Interviewer: The target is the DUF2158 domain-containing protein from Asticcacaulis, possibly just one domain of it: MGFMIGDTVQLKSGGPSMTVNNVDLDDYVYCDWFDEHGDRHSDKFKGDLLQGAAPAQTAAEEPVPVATPSL
The starting antibody's heavy and light variable domains, each numbered straight through from its own first residue: VH: EVKLEESGGGLVQPGGSMKLSCVASRFDFRRTTFNWVRQSPEKGLEWVAQIYGGTQPTATHYAESVKGRFTISRDDSKSSVYLQMNNLRAEDTGIYYCTGNEFMNWGQGTLVTVSA VL: DIVMTQAAPSVPVTPGESVSISCRSSKSLVDNAGFTWLYWFLQRPGQSPQLLIYRASNRHSGVPDRFSGSGSGTAFTLRISRVEAEDVGVYYCMQSQKLPFTFGAGTKLELK

Predicted complex (target, then binder):
């Protein structure tokens, strides 16, 4: 489960496309997405619940530079 | 350093079509979400469209004023984002910016003028 | 759509002074997890916008510490201490809490 900041993911059970905005050491993946009304939501999920984005790339730079997460 | 460069703007008649390109360098392009934002004297800065990163067909979002007329797309093999604009109107006139990485990086803009 | 209001179209300032630029939103910009999706940009004459502040209070890398953002909910402030000549330009707030993303009309910072 190699999710990285900036990846586009989805719950394996279905649902909206989400952007990964952080990954912690306990394999929690922090995501944000837009609901059917266009409102942004944030939550975290165990990586095993997610599918989507290709395996981690060897690129030098981060695609989505979010601030240090404050949860 | 990361870089975005727009091209494809110019003069076009109402009802016409135009395709803008945005070439990205030194991005992790496949993971990056991009937006188009336009600027005009009358309306200021106006968000136009978004395309998510990822290797699957990805979600897109559009401003209501362009829905059905504009199509955002990407070609990961060319590190490029596109905006196909059809049925152009005078109110679509402005400088079009490509922006990525949560609005951290902006290109220089390309001017689109829709005039009879 | 969320309306972003910058009530002051321009703010005159003497170099070395501090200034505050205000922005209000018609709805809360705080999501269900407590993140506030408010950005500040500077557009210098003849240039594209550049990011200064993201998520209300976080300075983008390379932005001088004399720029700071504060506020929550619907009312936001960008403070610039010890204003320099190169700070001249138009300051925009933007929200990404709700599609479509929307910008304020801008506040022009001018030297007296």
């Amino acid at each position: 489960m190699g999710f990285m900041i900036g990846d586009t993911v989805q719950l394996k059970s279905g649902g909206p496309s989400m952007t990964v905005n952080n990954v912690d050491l306990d394999d929690y993946v922090y995501c944000d997405w837009f609901d059917e009304h266009g409102d942004r939501h944030s939550d975290k999920f165990k990586g095993d619940l997610l599918q989507g984005a290709a395996p981690a790339q060897t690129a030098a730079e981060e695609p989505v530079p979010v601030a240090t997460p404050s949860l | 350093e990361v870089k975005l460069e727009e091209s494809g703007g110019g003069l076009v008649q109402p009802g016409g079509s135009m395709k803008l390109s945005c070439v990205a360098s030194r991005f992790d392009f496949r993971r990056t979400t991009f937006n188009w934002v336009r600027q005009s004297p009358e309306k200021g800065l106006e968000w136009v469209a978004q395309i998510y990163g990822g290797t699957q067909p990805t979600a897109t979002h559009y401003a209501e004023s362009v829905k059905g007329r504009f199509t955002i797309s990407r070609d990961d093999s060319k590190s490029s984002v596109y905006l196909q604009m059809n049925n152009l109107r005078a109110e679509d006139t402005g400088i079009y910016y490509c922006t990525g990485n949560e609005f951290m990086n902006w290109g220089q803009g390309t001017l689109v003028t829709v005039s009879a | 759509d969320i309306v972003m209001t910058q009530a002051a179209p321009s703010v005159p300032v003497t170099p070395g002074e501090s200034v505050s630029i205000s922005c209000r939103s018609s709805k809360s910009l705080v999501d269900n997890a407590g993140f506030t999706w408010l950005y500040w940009f500077l557009q210098r004459p003849g240039q594209s916008p550049q990011l200064l502040i993201y998520r209300a209070s976080n300075r983008h890398s390379g932005v001088p510490d004399r720029f700071s953002g504060s506020g929550s909910g619907t009312a936001f402030t960008l403070r610039i201490s010890r204003v320099e000549a190169e700070d001249v330009g138009v300051y925009y707030c933007m929200q990404s809490q709700k599609l479509p993303f929307t910008f304020g009309a801008g506040t022009k910072l001018e030297l007296k």
Everything said here about structure and binding comes from computer prediction, not from measurement. The first variant carries two light-chain substitutions, D31T + L99V. How does it fare?

Designer: It scores below the baseline, so the starting design stays. Light D31 sits in CDR-L1 and hydrogen-bonds to the target's S42. Light L99, in CDR-L3, lies against the target's F34 and G38 and pairs backbone to backbone with G38. The model finds no reliable placement for the variant, so there are no new contacts to read. One plausible factor is that valine, smaller than leucine, has less surface to offer F34, but the two changes can't be separated.

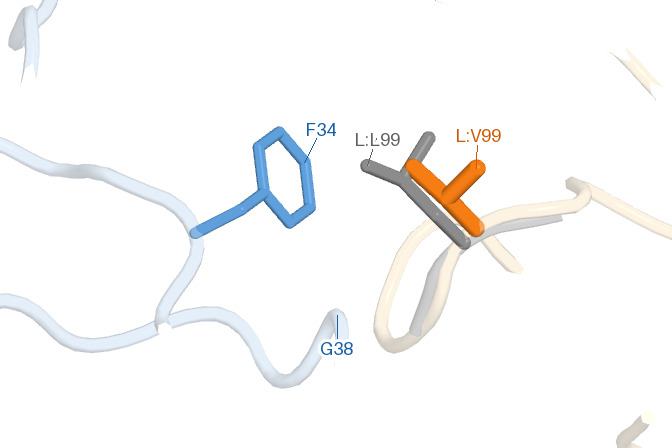
Close-up of light L99V laid onto the earlier design's pose, with the old side chain in gray, the new one in orange and the target's F34 and G38 in blue. The close-ups each come from a single predicted structure, whose polar contacts are dashed; only those that persist from model to model count as bonds in the text.

Interviewer: Next, heavy Y52W + light L99F, one substitution on each chain.

Designer: Predicted affinity is higher, and both substitutions enter the baseline. Heavy Y52, in CDR-H2, touches the target's T8 and S17; W52 keeps those two and adds V64 and P65. Light F99 still lies against F34 and keeps its backbone pairing with G38, though it no longer rests on G38. The pose shifts too: heavy R31 now touches G6, and heavy E102 forms a salt bridge with the target's R40. Larger aromatic surfaces probably help, but nothing here says which substitution matters more.

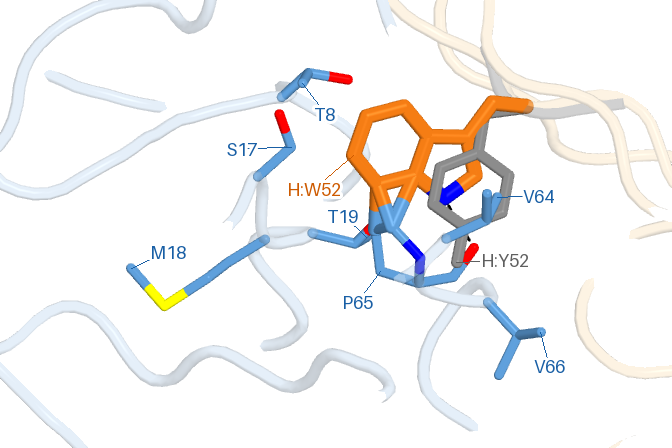
Close-up of heavy Y52W, the old binder laid onto the new pose, with the target's T8, S17, M18, T19, V64, P65 and V66.

Interviewer: Now a single change in CDR-L3, light S96G. What does removing that side chain do?

Designer: Essentially nothing: the variant scores level with the baseline, which stays as it is. Light S96 makes two kinds of hydrogen bond to the target's R40, one from its backbone and one from its side chain. Glycine has no side chain to offer, so only the backbone bond remains. The likely reading is that the backbone bond is the part that counts, and the serine hydroxyl adds little.

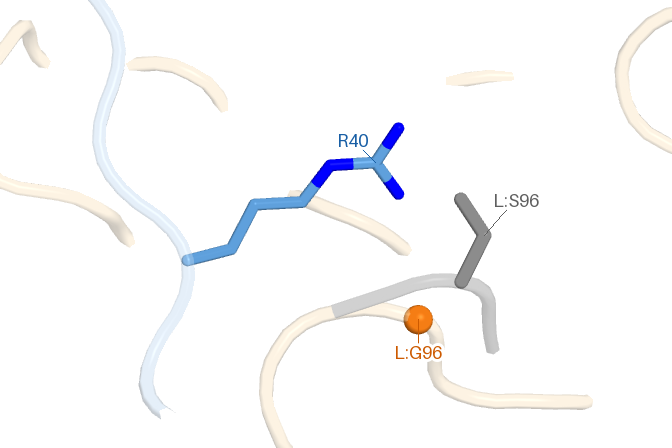
Close-up of light S96G beside the target's R40.

Interviewer: Staying in CDR-L3, light F99H + F101L alters both phenylalanines.

Designer: The calculation strongly disfavors it, and the baseline keeps both. Before the change, each ring lies against the target's F34, and F99 also pairs with G38 through its backbone. Afterwards the model has no trustworthy pose to show. Histidine is more polar than phenylalanine and leucine isn't aromatic, so a weaker match to F34 is a fair inference. How the damage divides between the two is unknown.

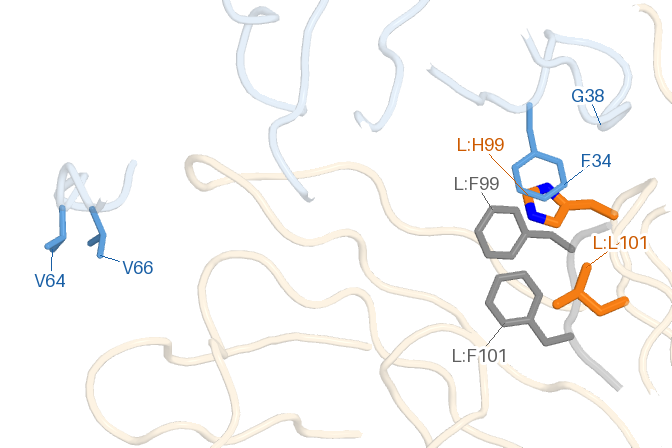
Close-up of light F99H + F101L, with the target's F34, G38, V64 and V66.

Interviewer: Heavy T33I is a lone substitution in CDR-H1. Does it matter?

Designer: It does: the variant scores above the baseline and replaces it. Heavy T33 only grazes the target's V66. I33 settles against T19 instead, and in the shifted pose heavy W52 reaches T19 as well. Isoleucine is larger and more hydrophobic than threonine, which probably gives this spot more surface to bury. Because the substitution is tested alone, the predicted gain belongs to it.

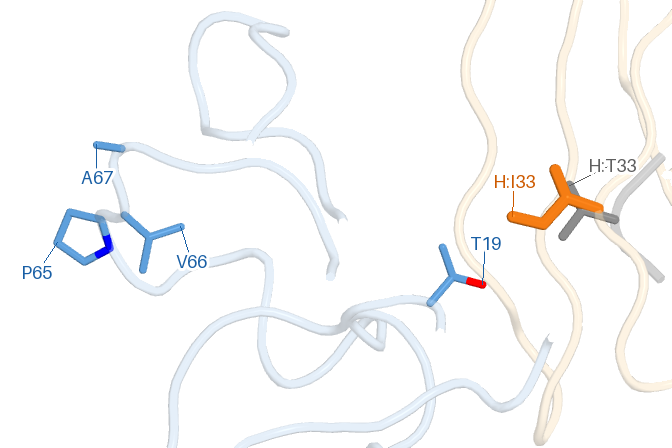
Close-up of heavy T33I, with the target's T19, P65, V66 and A67.

Interviewer: What about a bulkier CDR-H2, with heavy G53Y + T55I?

Designer: Predicted affinity is much lower, so G53 and T55 stay. Locally, the contacts look richer. G53 has one backbone hydrogen bond to the target's T8, while Y53 lies on T8 and hydrogen-bonds to both its side chain and its backbone. T55 merely brushes P55, whereas I55 rests on Q10 and A53. Yet the pose moves, and heavy R31 loses M4 while heavy I33 loses T19. The added bulk may cost more elsewhere than it earns here, though the pair leaves the blame unassigned.

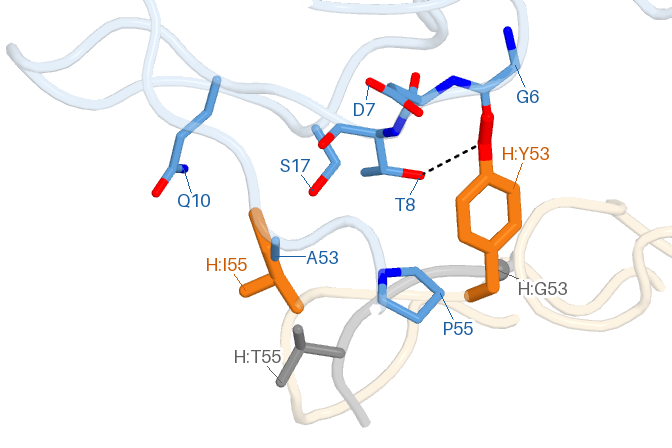
Close-up of heavy G53Y + T55I, the old binder laid onto the new pose, with the target's G6, D7, T8, Q10, S17, A53 and P55.

Interviewer: Back to CDR-L3 for light K98I + F99I, two isoleucines side by side.

Designer: This one falls far below the baseline, which is unchanged. Light K98 forms a salt bridge with the target's D39, and its side chain also hydrogen-bonds to the backbone of H37. Light F99 lies on F34 and G38. No dependable pose emerges for the variant. Isoleucine can't carry the charge that answers D39, which is a likely part of the loss, but the change at F99 may contribute as well.

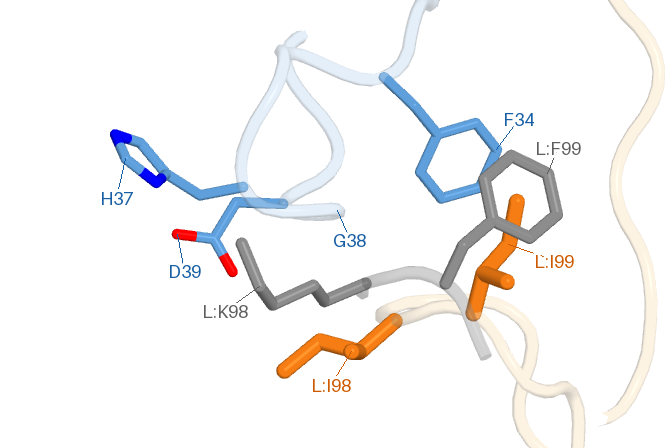
Close-up of light K98I + F99I, with the target's F34, H37, G38 and D39.

Interviewer: Light L29V + F35E works in CDR-L1 and puts a negative charge where a ring was.

Designer: The calculation favors it, and both substitutions join the baseline. Light position 29 has no steady contact with the target before or after. Light F35 rests on the target's S42, while E35 only skims it, and light A33 also lets go of S42. In exchange, light D31 now lies against H41 and adds a side-chain hydrogen bond to the backbone of S42. A greasy ring facing a polar serine is perhaps no great loss. The contacts don't show which substitution brings the gain.

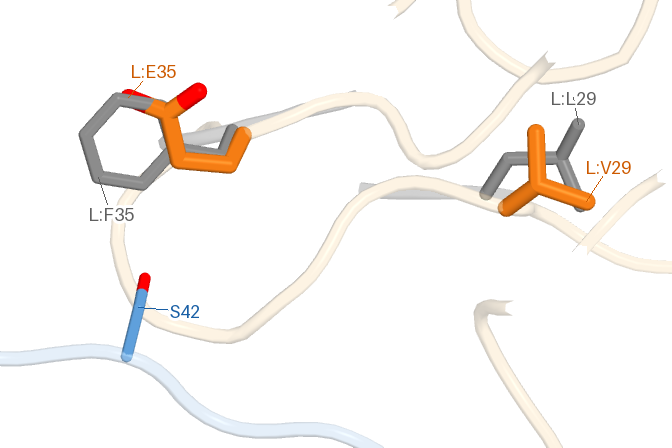
Close-up of light L29V + F35E beside the target's S42.

Interviewer: Heavy T55S + light S96G brings back the glycine, now with a change in CDR-H2.

Designer: No real difference: the pair ties with the baseline and isn't carried forward. Heavy S55 rests on the target's P55 just as T55 does. Light G96 keeps its backbone hydrogen bond to R40 and drops the side-chain one, as it did before. Heavy W52 also picks up a contact with W33, without a visible benefit. Both changes are small and leave the main contacts alone, which probably explains the tie.

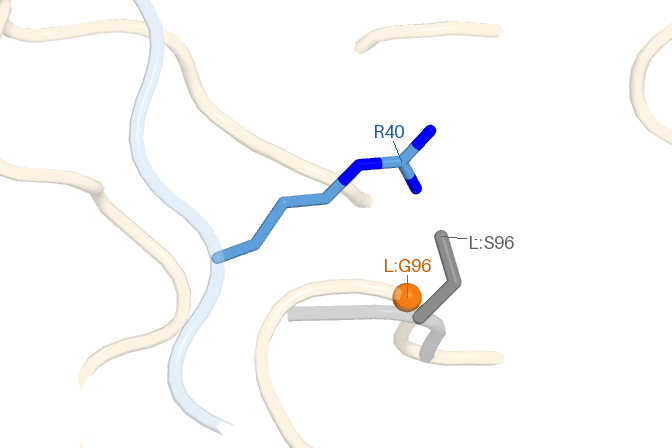
Close-up of light S96G beside the target's R40, in the variant that also carries heavy T55S.

Interviewer: Heavy R31L + light N32Y changes the first loop of each chain.

Designer: It ranks far below the baseline, so R31 and N32 remain. Heavy R31 forms a salt bridge with the target's D7 and touches M4 and G6. L31 still rests on D7 and gains backbone hydrogen bonds to T8, but the salt bridge is gone. Heavy D28 now sits near D7 and heavy E102 near D32, like charges in both cases. Light N32 lies on H41 and bonds through its side chain to the backbone of S42; Y32 just grazes H41. Losing the arginine's positive charge beside an acidic residue is a reasonable suspect, not a proven one.

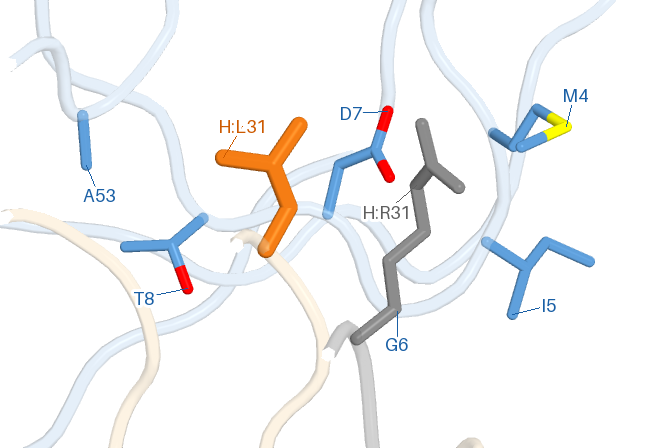
Close-up of heavy R31L, with the target's M4, I5, G6, D7, T8 and A53.

Interviewer: Light F99N + F101Y returns to the two phenylalanines of CDR-L3.

Designer: Predicted affinity drops sharply, and the baseline holds. F99 and F101 both lie against the target's F34, and the model can't place the variant well enough to show what replaces them. Asparagine is small and polar, a poor substitute for a ring against another ring. Whether tyrosine at 101 does any harm can't be told from this pair.

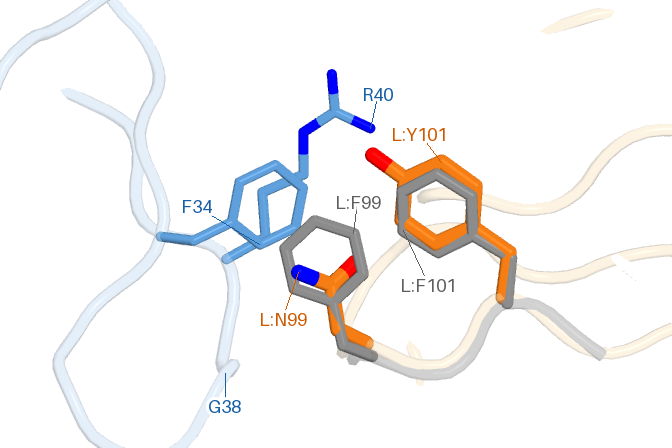
Close-up of light F99N + F101Y laid onto the earlier design's pose, with the target's F34, G38 and R40.

Interviewer: Then light F101N, on its own.

Designer: Strongly disfavored, and this time a single position answers for it. F101 has one listed contact, with the target's F34, and the variant again lacks a credible pose. Asparagine gives up the aromatic, hydrophobic surface, which is probably what F34 needs from this position. F101 stays in the baseline.

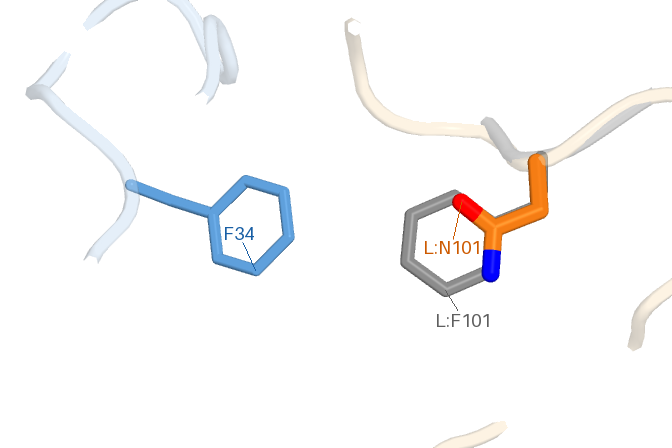
Close-up of light F101N laid onto the earlier design's pose, with the target's F34.

Interviewer: And light F101K, a long, charged side chain at the same place?

Designer: It scores far below the baseline, which keeps its phenylalanine. Once more there is no reliable pose, so where the lysine would go is unknown. Lysine has length but no ring, and its charge is a poor match for F34. The inference is that reach alone doesn't replace an aromatic face.

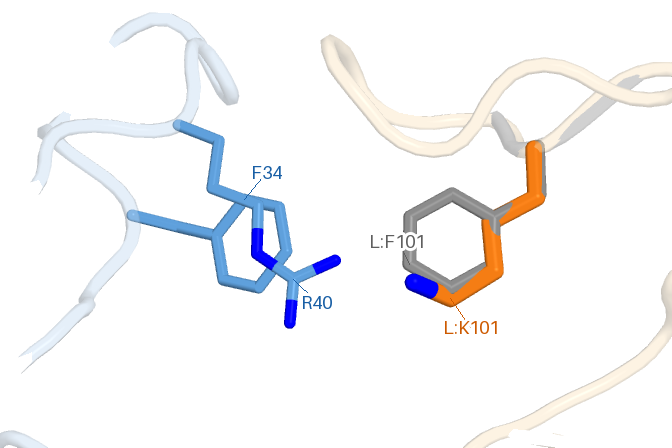
Close-up of light F101K laid onto the earlier design's pose, with the target's F34 and R40.

Interviewer: Heavy G53S + light S96Y adds side-chain atoms at two places that lean on their backbones.

Designer: The variant ranks below the baseline and is set aside. Heavy S53 keeps the backbone hydrogen bond to the target's T8 and adds side-chain bonds to T8 and to the backbone of G6. Light Y96 keeps its backbone bond to R40 and lies on that arginine. Against those gains, heavy E102 loses its salt bridge with R40, and light D31 loses H41 and the backbone of S42. The extra local contacts apparently don't make up for these losses, and either substitution could be responsible.

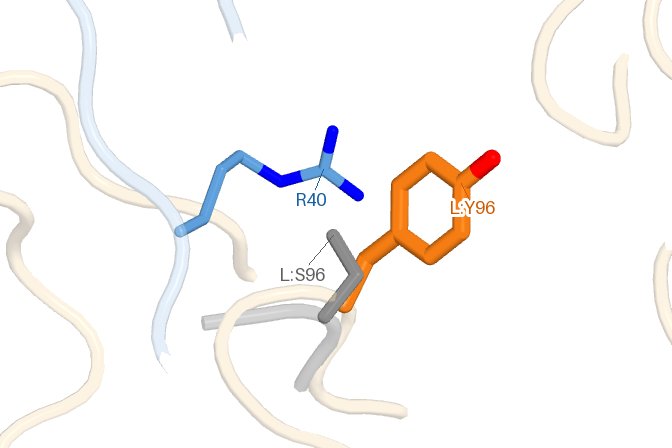
Close-up of light S96Y beside the target's R40.

Interviewer: Heavy I33V + T55D trims one side chain and charges another.

Designer: Predicted affinity is lower, so the baseline keeps I33 and T55. V33 only skims the target's T19, where I33 rests firmly. D55 has no steady contact, while T55 lies on P55. Valine is smaller than isoleucine, and a charged aspartate has little to gain from a proline. Both changes weaken contacts, and their shares can't be separated.

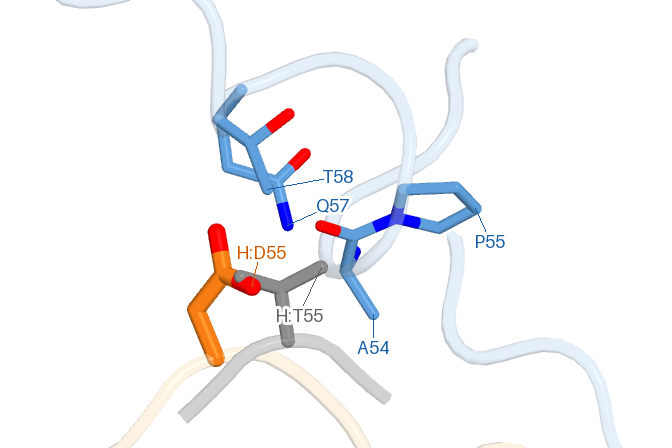
Close-up of heavy T55D, with the target's A54, P55, Q57 and T58.

Interviewer: Light D31H + E35D reworks CDR-L1.

Designer: A large loss by the calculation, leaving the baseline in place. D31 lies on the target's H41 and hydrogen-bonds to both the side chain and the backbone of S42. H31 keeps only the contact with H41. D35 no longer reaches the target at all, though E35 barely did. The salt bridge between heavy E102 and R40 disappears too. Losing the bonds to S42 is the clearest local change, but the pair doesn't prove it decisive.

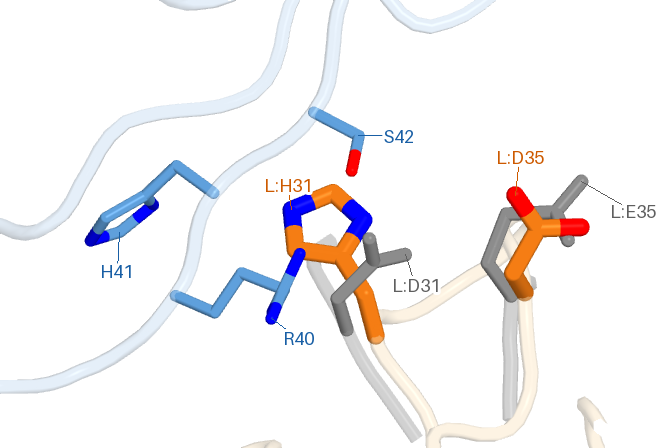
Close-up of light D31H + E35D, the old binder laid onto the new pose, with the target's R40, H41 and S42.

Interviewer: Light K98Q + F101W keeps a polar group at 98 and a ring at 101.

Designer: Even so, it lands far below the baseline, which doesn't change. Q98 hydrogen-bonds to the target's D39 but can't form K98's salt bridge, and the bond to the backbone of H37 is lost. W101 still lies on F34. In the shifted pose, heavy W52 leaves T19, heavy E102 leaves R40 and light D31 leaves H41. Loss of the lysine's charge probably hurts, while the larger tryptophan may also play a part.

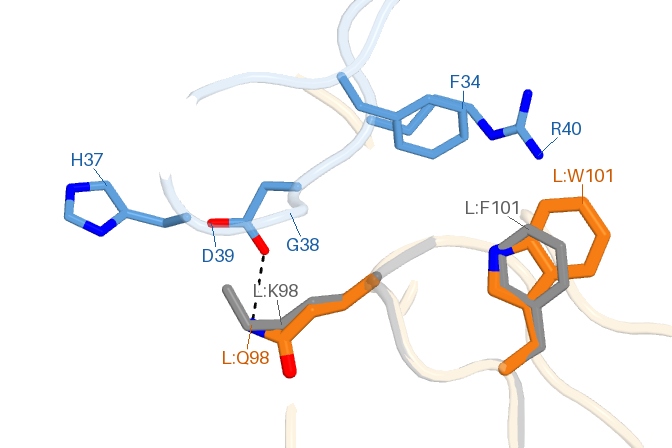
Close-up of light K98Q + F101W, the old binder laid onto the new pose, with the target's F34, H37, G38, D39 and R40.

Interviewer: Heavy R31W + E102P removes a charge from CDR-H1 and another from CDR-H3.

Designer: The calculation rejects it by a wide margin, and the baseline stands. R31 pairs with the target's D7 and E102 with R40. Neither tryptophan nor proline can form a salt bridge, so both charge pairs should be lost. That is inferred from chemistry alone, since the variant has no pose worth reading.

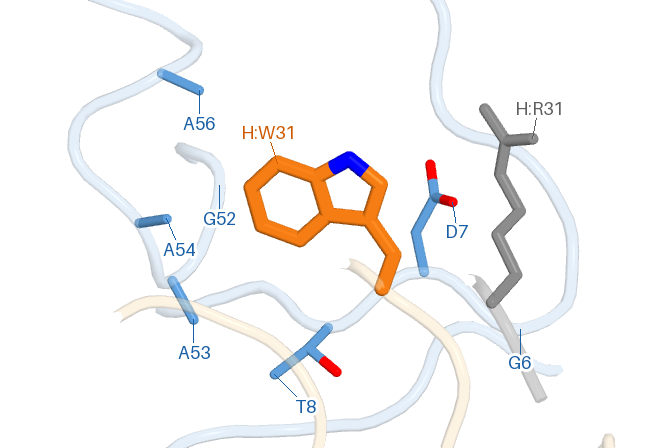
Close-up of heavy R31W, with the target's G6, D7, T8, G52, A53, A54 and A56.

Interviewer: Which design comes out on top overall?

Designer: The baseline carrying heavy T33I + Y52W and light L29V + F35E + L99F. Its predicted affinity is far higher than the starting design's, and its modelled interface earns moderate confidence. The sequences are: VH: EVKLEESGGGLVQPGGSMKLSCVASRFDFRRTIFNWVRQSPEKGLEWVAQIWGGTQPTATHYAESVKGRFTISRDDSKSSVYLQMNNLRAEDTGIYYCTGNEFMNWGQGTLVTVSA VL: DIVMTQAAPSVPVTPGESVSISCRSSKSVVDNAGETWLYWFLQRPGQSPQLLIYRASNRHSGVPDRFSGSGSGTAFTLRISRVEAEDVGVYYCMQSQKFPFTFGAGTKLELK

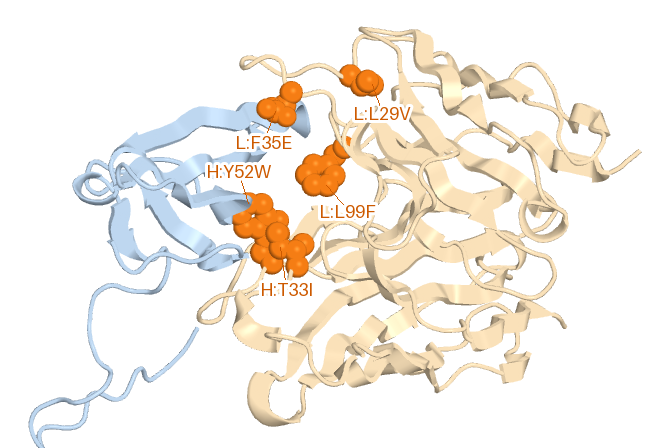
The whole final complex, with the target in pale blue, the binder in pale orange and the side chains that differ from the start as orange spheres.

Interviewer: So what does this target want from a binder?

Designer: The predictions favor aromatic side chains against the target's F34. Light F101 is the firmest case: asparagine and lysine each fail there alone, and leucine, tyrosine and tryptophan all sit in losing pairs. At light 99, phenylalanine arrives in a winning pair, while valine, histidine, isoleucine and asparagine appear only in losing ones.

Charge should answer charge. Heavy R31 faces D7, light K98 faces D39 and heavy E102 faces R40. Every replacement tried at these positions loses, though always alongside another change. Light D31 is a similar case, valued for its hydrogen bonds to S42.

On the heavy chain, a hydrophobic side chain suits position 33 beside T19. Isoleucine gains there on its own, while valine appears in a losing pair. Tryptophan at 52 spans several target residues, but its benefit was only seen together with light L99F.

Some positions work mainly through their backbones. Light S96 can become glycine at no predicted cost, so its side chain is optional. Heavy G53 is best left small, since tyrosine and serine both add contacts and still sit in losing pairs. Heavy T55 tolerates serine, while isoleucine and aspartate come only in losing pairs.

What to avoid, then, is stripping the ring from light 101, neutralizing the charged positions, or adding bulk just to collect local contacts. Several variants gain contacts where they are changed and still score worse, so the whole interface has to be weighed.